# Designing a minibinder against a DUF5655 protein

The target was a DUF5655 domain-containing protein from Bacteroidota, possibly one domain of a longer chain.

Target sequence: MQTCPKCERELRNPNQWHNCVKVNIGDLFKNKAEELEFIFDRLLAEIIDWENIVVGATKNCVVFVHHKTFLIVRPMKTQLDIKFYSEREQNDFPIIKSLVLNTKHENHIRISSLDELTTEIYGLIKQSYQMS

The binder had 88 residues. Starting sequence: MDYALIRFLDLRGRPAFMFVALDGDGIVARLVQADYDPDDPSAVRLNPRASVTVRVRTVEELRAVARRYGVDGPDVDAAVRRLRRRAR

Predicted complex (target, then binder):
């Protein structure tokens, strides 16, 4: 919908969605473990300096695009689901699930604390970004 | 470093992000500009080259700086409160 209860900005084509303090991203973390938003904020702080990133929100997810979608973050009740892509099958830790989607593999990592957000996870996300 | 993120519209109506962090006895904030995506009105394109970093000593000072960029005082208070709860 167009009017955010917090920011009061009307979102019309072409100024529909905006990521302000009053937008849906914050709502995605409501009634969920507080740690999840800290994880997301650190993740965003790391990748915000990568080139040509577009960020949007859906009903349940934050979606990151660089030419094509490369990262989808979904807050669950106690875990943050981190989804990214690869050209080849990857089933090794920390990936807990991998699905074939068209010609690429869709990989999931689920973490519940900042301590679990490792350099290896950033590396996997960077690979997805680079193939996009 | 732990961040609390504030998403806001600047005084020109452009989308932006403010990352807040506690740093010693002070508070660091980085403000990063974005633009609405012309191909998807529900999304924003990040522009990290249009950013500024400031350091202040108190929440009151942070509110004053944040207000100059269009950030609401209560959002600043909430962000700092989140960070302080975590630091305890």
């Amino acid at each position: 919908m167009q009017t955010c209860p917090k920011c009061e900005r009307e979102l019309r084509n072409p100024n529909q969605w905006h990521n302000c303090v009053k937008v849906n991203i914050g709502d995605l973390f409501k009634n969920k473990a507080e740690e999840l938003e800290f994880i997301f904020d650190r993740l965003l702080a790391e990748i915000i300096d990568w080139e040509n990133i577009v960020v949007g929100a859906t009903k349940n997810c934050v979606v990151f695009v660089h030419h094509k979608t490369f990262l989808i973050v979904r807050p669950m009740k106690t875990q943050l689901d981190i989804k990214f892509y690869s050209e080849r099958e990857q089933n090794d830790f920390p990936i807990i699930k991998s699905l074939v989607l068209n010609t690429k593999h869709e990989n999931h990592i689920r973490i519940s604390s900042l301590d679990e957000l490792t350099t290896e996870i950033y590396g996997l996300i960077k690979q997805s970004y680079q193939m996009s | 470093m732990d961040y609390a993120l504030i998403r806001f519209l600047d005084l020109r109506g452009r989308p932006a992000f403010m990352f807040v962090a506690l740093d010693g006895d002070g508070i660091v904030a980085r403000l990063v500009q974005a633009d609405y995506d012309p191909d998807d009105p529900s999304a924003v394109r990040l522009n990290p080259r249009a950013s500024v970093t400031v350091r202040v000593r108190t929440v009151e000072e942070l509110r004053a700086v944040a207000r100059r960029y269009g950030v609401d005082g209560p959002d600043v208070d909430a962000a700092v409160r989140r960070l302080r709860r975590r630091a305890r």

The target site included a helix bearing acidic residues (Glu34, Glu35, Glu37, Asp41, Asp49) and hydrophobic ones (Phe38, Leu44, Ala45, Ile48), beside a strand running from Ile53 to Gly56. All structures and binding effects described here were computed, and none was measured.

## Round 1

Binder valine 44 was changed to leucine and arginine 82 to glutamate. Val44 had hydrogen-bonded backbone to backbone with target Val55, while Arg82 had touched target Glu37 and Phe38 and formed a salt bridge with Asp41. Predicted affinity fell sharply. Leu44 kept its bond, but Glu82 lost the bridge and approached target Glu34, suggesting charge repulsion.

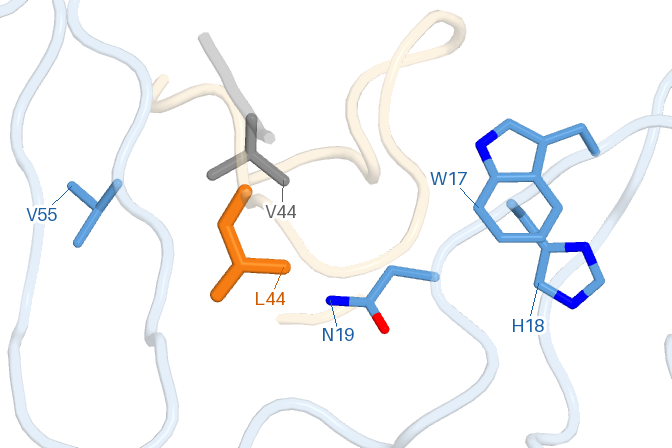
Valine 44 to leucine near target His18 and Val55, with the old side chain gray, the new one orange and target residues blue. Here and below, any dashes link polar atoms that lie close in one sampled model; the description keeps to bonds found in a majority of the models.

## Round 2

Binder arginine 82 became alanine and arginine 86 threonine. Both had lain against target Phe38, bridging to Asp41 and Glu35 respectively. The predicted loss was large. No reliable pose emerged, plausibly because the acidic patch had lost positively charged partners.

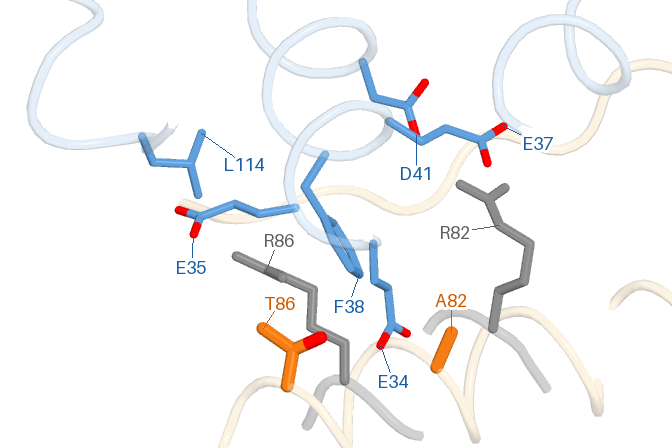
Arginine 82 to alanine and arginine 86 to threonine near target Glu35, Phe38 and Asp41.

## Round 3

Binder proline 48, a loop residue against target Ile48 and Asp49, became tyrosine, and arginine 86, paired with target Glu35, became histidine. The variant was far inferior by the score. Tyr48 found no stable contact, and His86 offered Glu35 a hydrogen bond in place of a salt bridge. Either change could have been responsible.

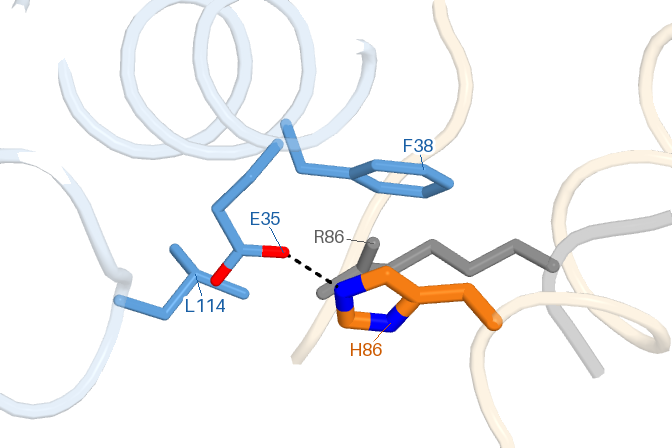
Arginine 86 to histidine near target Glu35 and Phe38.

## Round 4

Binder serine 42, in a loop grazing target Gly56 and Ala57, became asparagine. Predicted affinity was essentially unchanged. Asn42 touched target Asn19, apparently to little benefit, and the starting design remained the current lead.

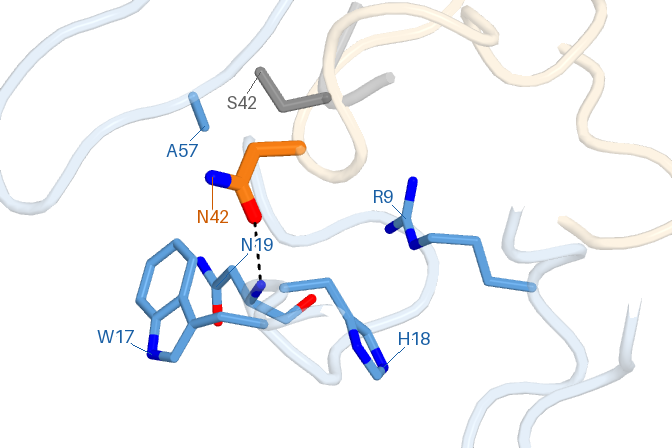
Serine 42 to asparagine near target Asn19 and Ala57.

## Round 5

Serine 42 to asparagine returned, together with leucine 46 to alanine. Leu46, on a binder strand, had contacted target Ile48, Ile53 and Val55. This design was predicted to bind more tightly and became the current lead. Ala46 retained the Ile48 contact and a backbone bond to Ile53, while Asn42 hydrogen-bonded to the backbone of target Val21. Since Asn42 alone had been neutral, the smaller residue at 46 probably helped the binder settle, alone or in combination.

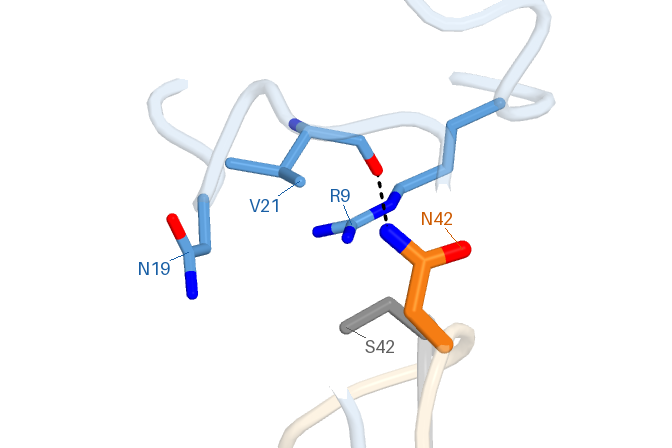
Serine 42 to asparagine near target Arg9 and Val21, with the old binder laid onto the new pose.

## Round 6

Binder tyrosine 3, a loop residue resting on target Ala45, became lysine. The predicted effect was strongly negative. Lys3 still reached Ala45, so the contacts left the result unexplained, although a ring may cover that nonpolar spot better.

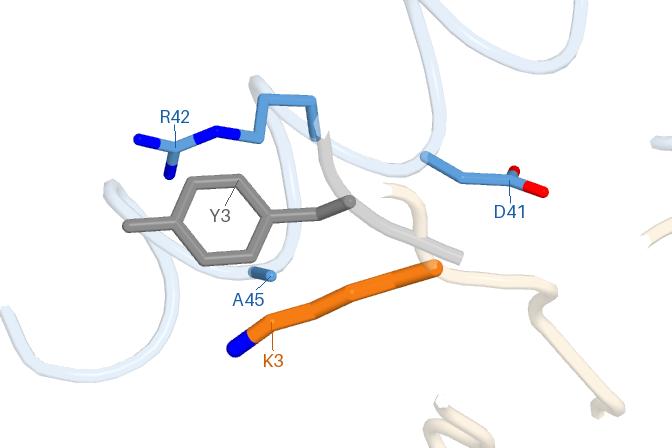
Tyrosine 3 to lysine near target Arg42 and Ala45.

## Round 7

Binder tyrosine 36 became tryptophan and alanine 50 aspartate. Neither had touched the target consistently. Predicted affinity rose, and both mutations entered the current lead. Trp36 lay against target Arg9, Asp50 stayed free of lasting contact, and binder Asn42 gained a backbone bond to target Ala57. Large aromatic rings pair well with arginine, though neither mutation was tested separately.

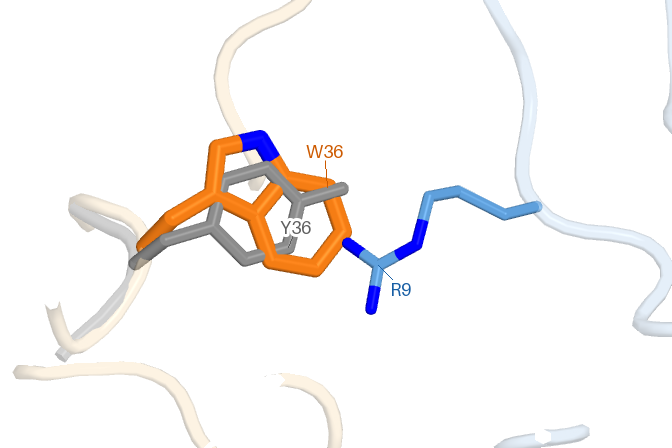
Tyrosine 36 to tryptophan near target Arg9, with the old binder laid onto the new pose.

## Round 8

Binder arginine 82, the partner of target Asp41, became glutamine. The variant was predicted to bind far more weakly. Gln82 held only target Phe38. This single mutation suggested that a long polar side chain could not substitute for a positive charge.

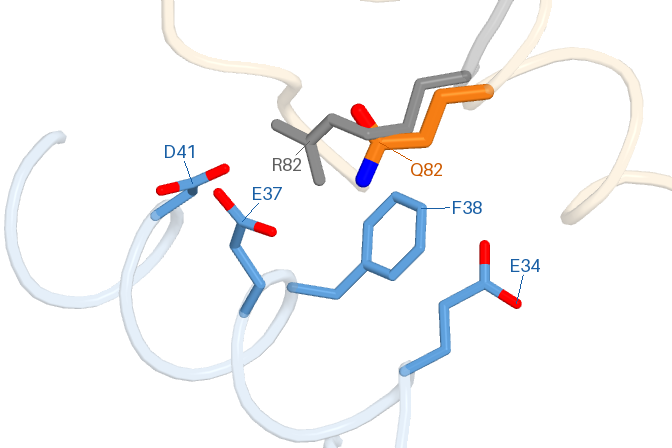
Arginine 82 to glutamine near target Phe38 and Asp41.

## Round 9

Binder arginine 7, against target Ile25, became methionine, and phenylalanine 17, against target Leu44 and Ile48, became aspartate. Predicted affinity dropped steeply. The model gave no dependable pose. Forcing a charge onto a hydrophobic patch was the likelier cause, though the two mutations were not separated.

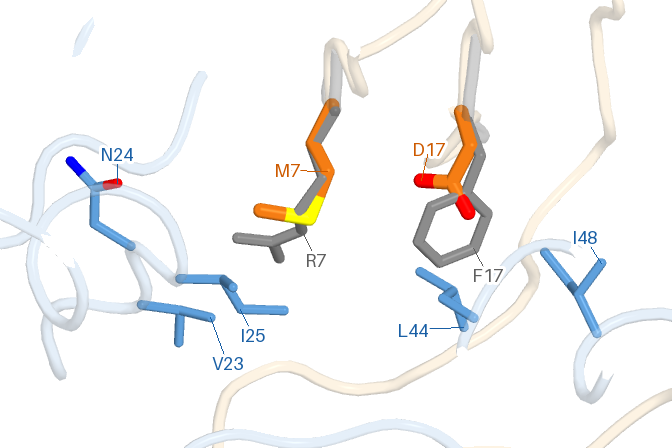
Arginine 7 to methionine and phenylalanine 17 to aspartate near target Ile25, Leu44 and Ile48, with the variant laid onto the earlier pose.

## Round 10

Binder phenylalanine 19, covering target Leu44, Ala45 and Ile48, became asparagine, and arginine 85, bridged to target Glu34, became proline. A large predicted loss followed. Asn19 of the binder reached only Ala45, and its Pro85 and Arg86 both lacked their former contacts. Lost hydrophobic cover and a proline-distorted helix may each have contributed.

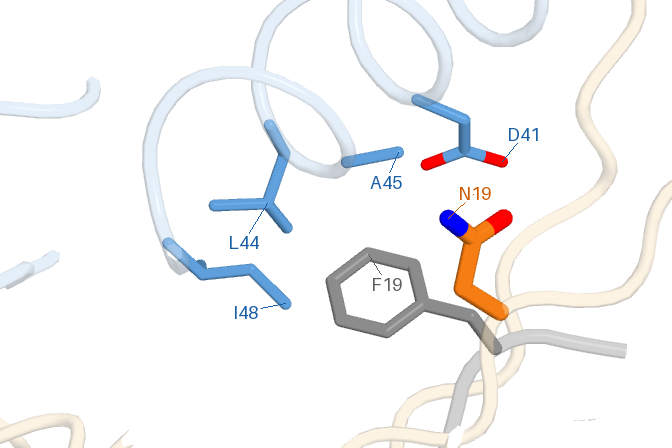
Phenylalanine 19 to asparagine near target Leu44, Ala45 and Ile48.

## Round 11

Binder proline 48, against target Asp49, became arginine. By the score, the result was much inferior. Arg48 kept that contact and added a salt bridge to target Glu51, so the contacts did not explain the outcome. Proline's rigidity may have shaped the loop.

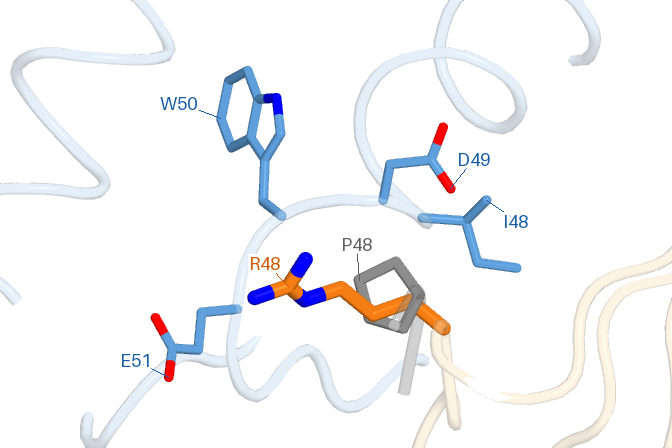
Proline 48 to arginine near target Asp49 and Glu51.

## Round 12

Binder arginine 30, bridged to target Asp49, became serine. Asparagine 42, which touched target Val21 and Val23 and bonded to the Ala57 backbone, became valine. The predicted effect was heavily negative. Ser30 lost touch with the target and Val42 retained only Val23, so either loss could have mattered.

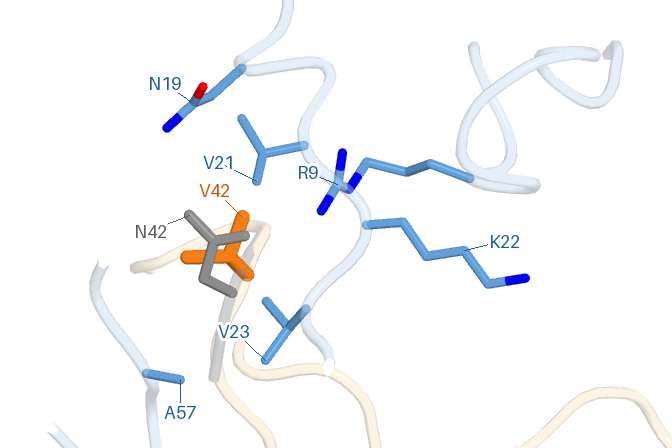
Asparagine 42 to valine near target Val21, Val23 and Ala57.

## Round 13

Binder arginine 45, lying on target Val54, became leucine, and arginine 82, bridged to target Asp41, became glutamate. Predicted affinity fell a long way. No convincing pose was found, consistent with Glu82 being repelled by the acidic helix, though Leu45 may have contributed.

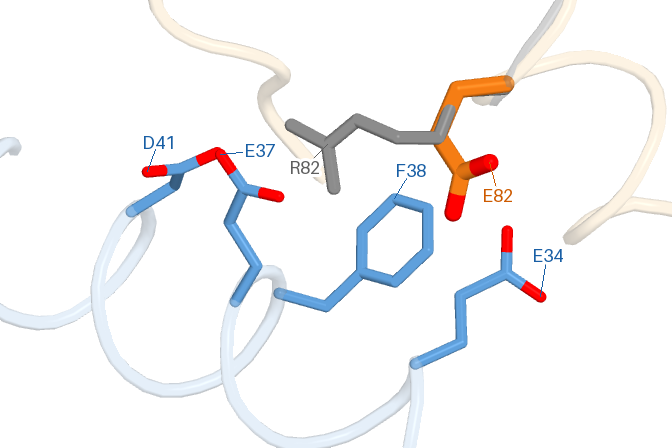
Arginine 82 to glutamate near target Glu37 and Asp41, with the variant laid onto the earlier pose.

## Round 14

Binder valine 44, backbone-paired with target Val55, became methionine, and arginine 82, beside target Phe38 and Asp41, became phenylalanine. Much weaker binding was predicted. Met44 preserved the pairing, and Phe82 contacted target Glu34, Glu37 and Phe38. Such packing apparently could not replace the salt bridge.

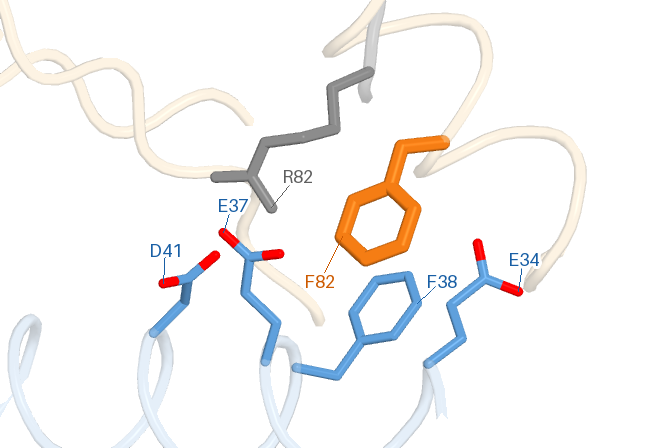
Arginine 82 to phenylalanine near target Glu34, Glu37, Phe38 and Asp41.

## Round 15

Binder alanine 43, a strand residue skimming target Val54, Val55 and Gly56, became threonine. The result was a predicted loss. Thr43 pressed more closely on those residues, and its branched side chain may have crowded the paired strands.

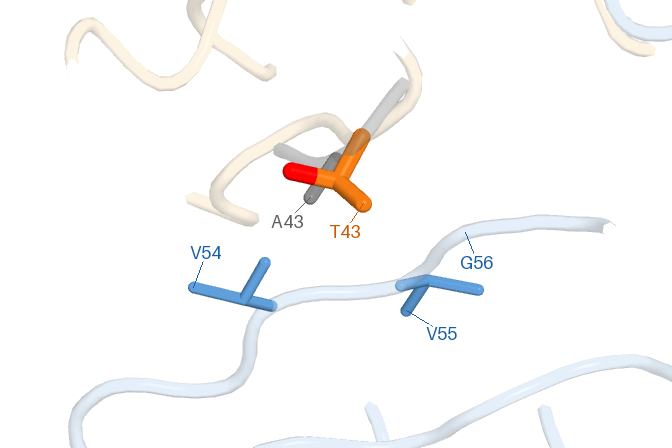
Alanine 43 to threonine near target Val54, Val55 and Gly56.

## Round 16

The same alanine 43, lightly touching the target strand, became valine. Predicted affinity fell markedly, further than with threonine. Val43 also pressed on target Val54 through Gly56, again suggesting too little room for branching.

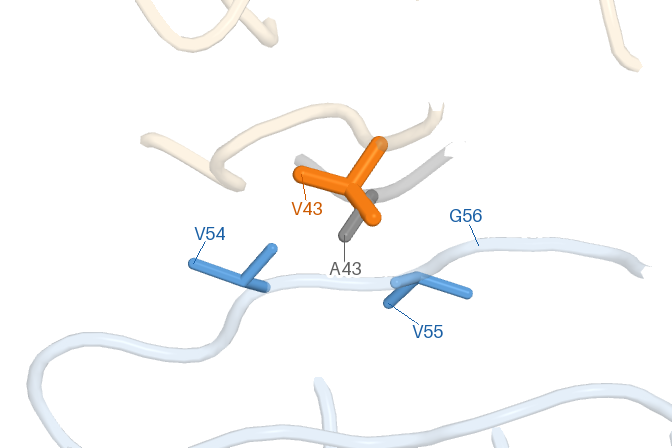
Alanine 43 to valine near target Val54, Val55 and Gly56.

## Round 17

Binder arginine 7, on the first strand against target Ile25, became aspartate. The design was superior by the score and became the current lead. Asp7 formed a salt bridge with target Lys22, touched Asn24 and Ile25, and hydrogen-bonded to the Ile25 backbone. Binder Leu9 and Trp36 also reached Lys22. A short acidic residue probably suited this lysine better than a long basic one.

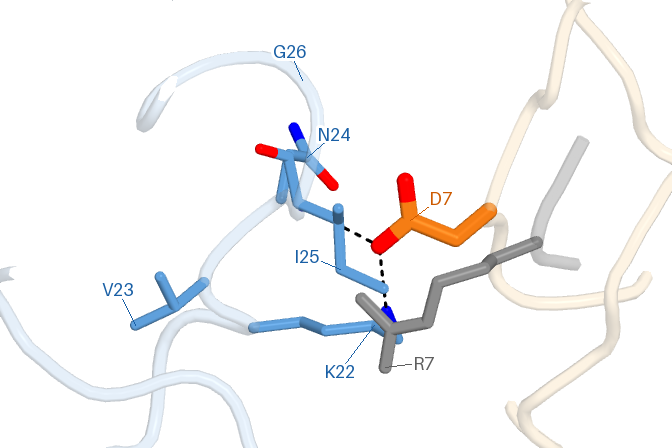
Arginine 7 to aspartate near target Lys22, Asn24 and Ile25.

## Round 18

Binder proline 48, against target Asp49, became glutamate, and leucine 83, at the edge of target Phe38, became lysine. The predicted loss was severe. Both positions kept their contacts, but binder Met1 and Val32 lost theirs with target Arg42 and Ile48. With tyrosine, arginine and glutamate variants all faring poorly, losing proline seemed a likelier cause than any particular charge.

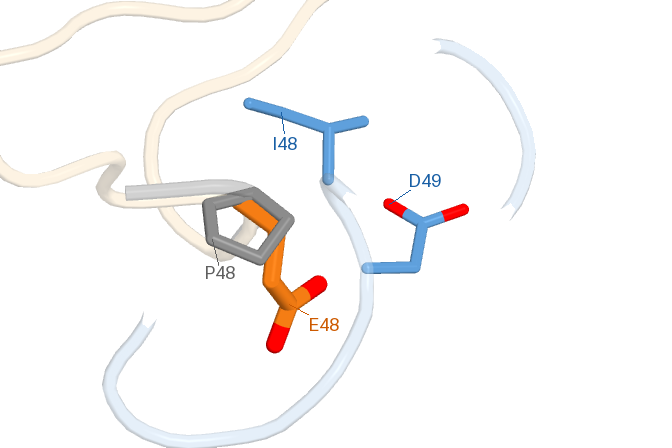
Proline 48 to glutamate near target Ile48 and Asp49.

## Round 19

Binder alanine 43, skimming the target strand, became serine, and arginine 45, on target Val54, became valine. Predicted affinity held about level, and the current lead stayed. Both new residues brushed the strand only lightly, suggesting that small serine fitted and that Arg45 was replaceable.

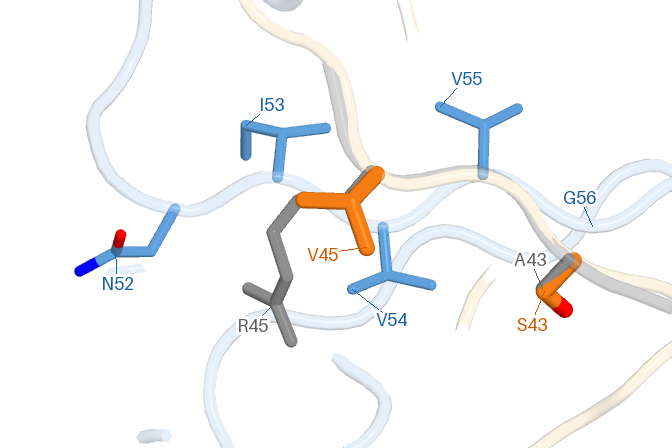
Alanine 43 to serine and arginine 45 to valine near target Ile53 through Gly56.

## What the predictions favored

The best design came from round 17 and carried Asp7, Trp36, Asn42, Ala46 and Asp50. It had a confidently modelled interface and was predicted to bind far more tightly than the starting design.

Final sequence: MDYALIDFLDLRGRPAFMFVALDGDGIVARLVQADWDPDDPNAVRANPRDSVTVRVRTVEELRAVARRYGVDGPDVDAAVRRLRRRAR

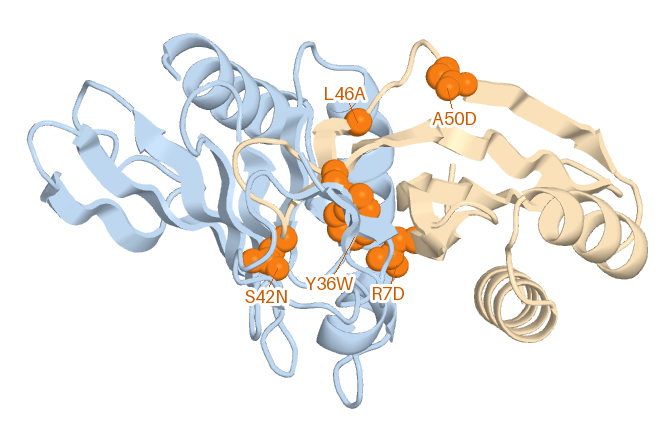
The final complex, with the target pale blue, the binder pale orange and side chains differing from the start as orange spheres.

The predictions favored positive charge facing the target's acidic helix, most clearly binder Arg82 at target Asp41. Arg30, Arg85 and Arg86 made similar bridges but were changed only alongside other mutations. Near target Lys22, the preference reversed to aspartate at binder position 7.

Binder aromatics at 3, 17 and 19 covered the hydrophobic patch of target Leu44, Ala45 and Ile48, while Trp36 met target Arg9 and Lys22. Along the target strand, the models favored backbone pairing through binder positions 44 and 46, small side chains at 43 and probably 46, and proline at 48 in the following loop. They argued against neutral or acidic residues at 82, branching at 43, and polar or charged replacements for the aromatics covering the hydrophobic patch.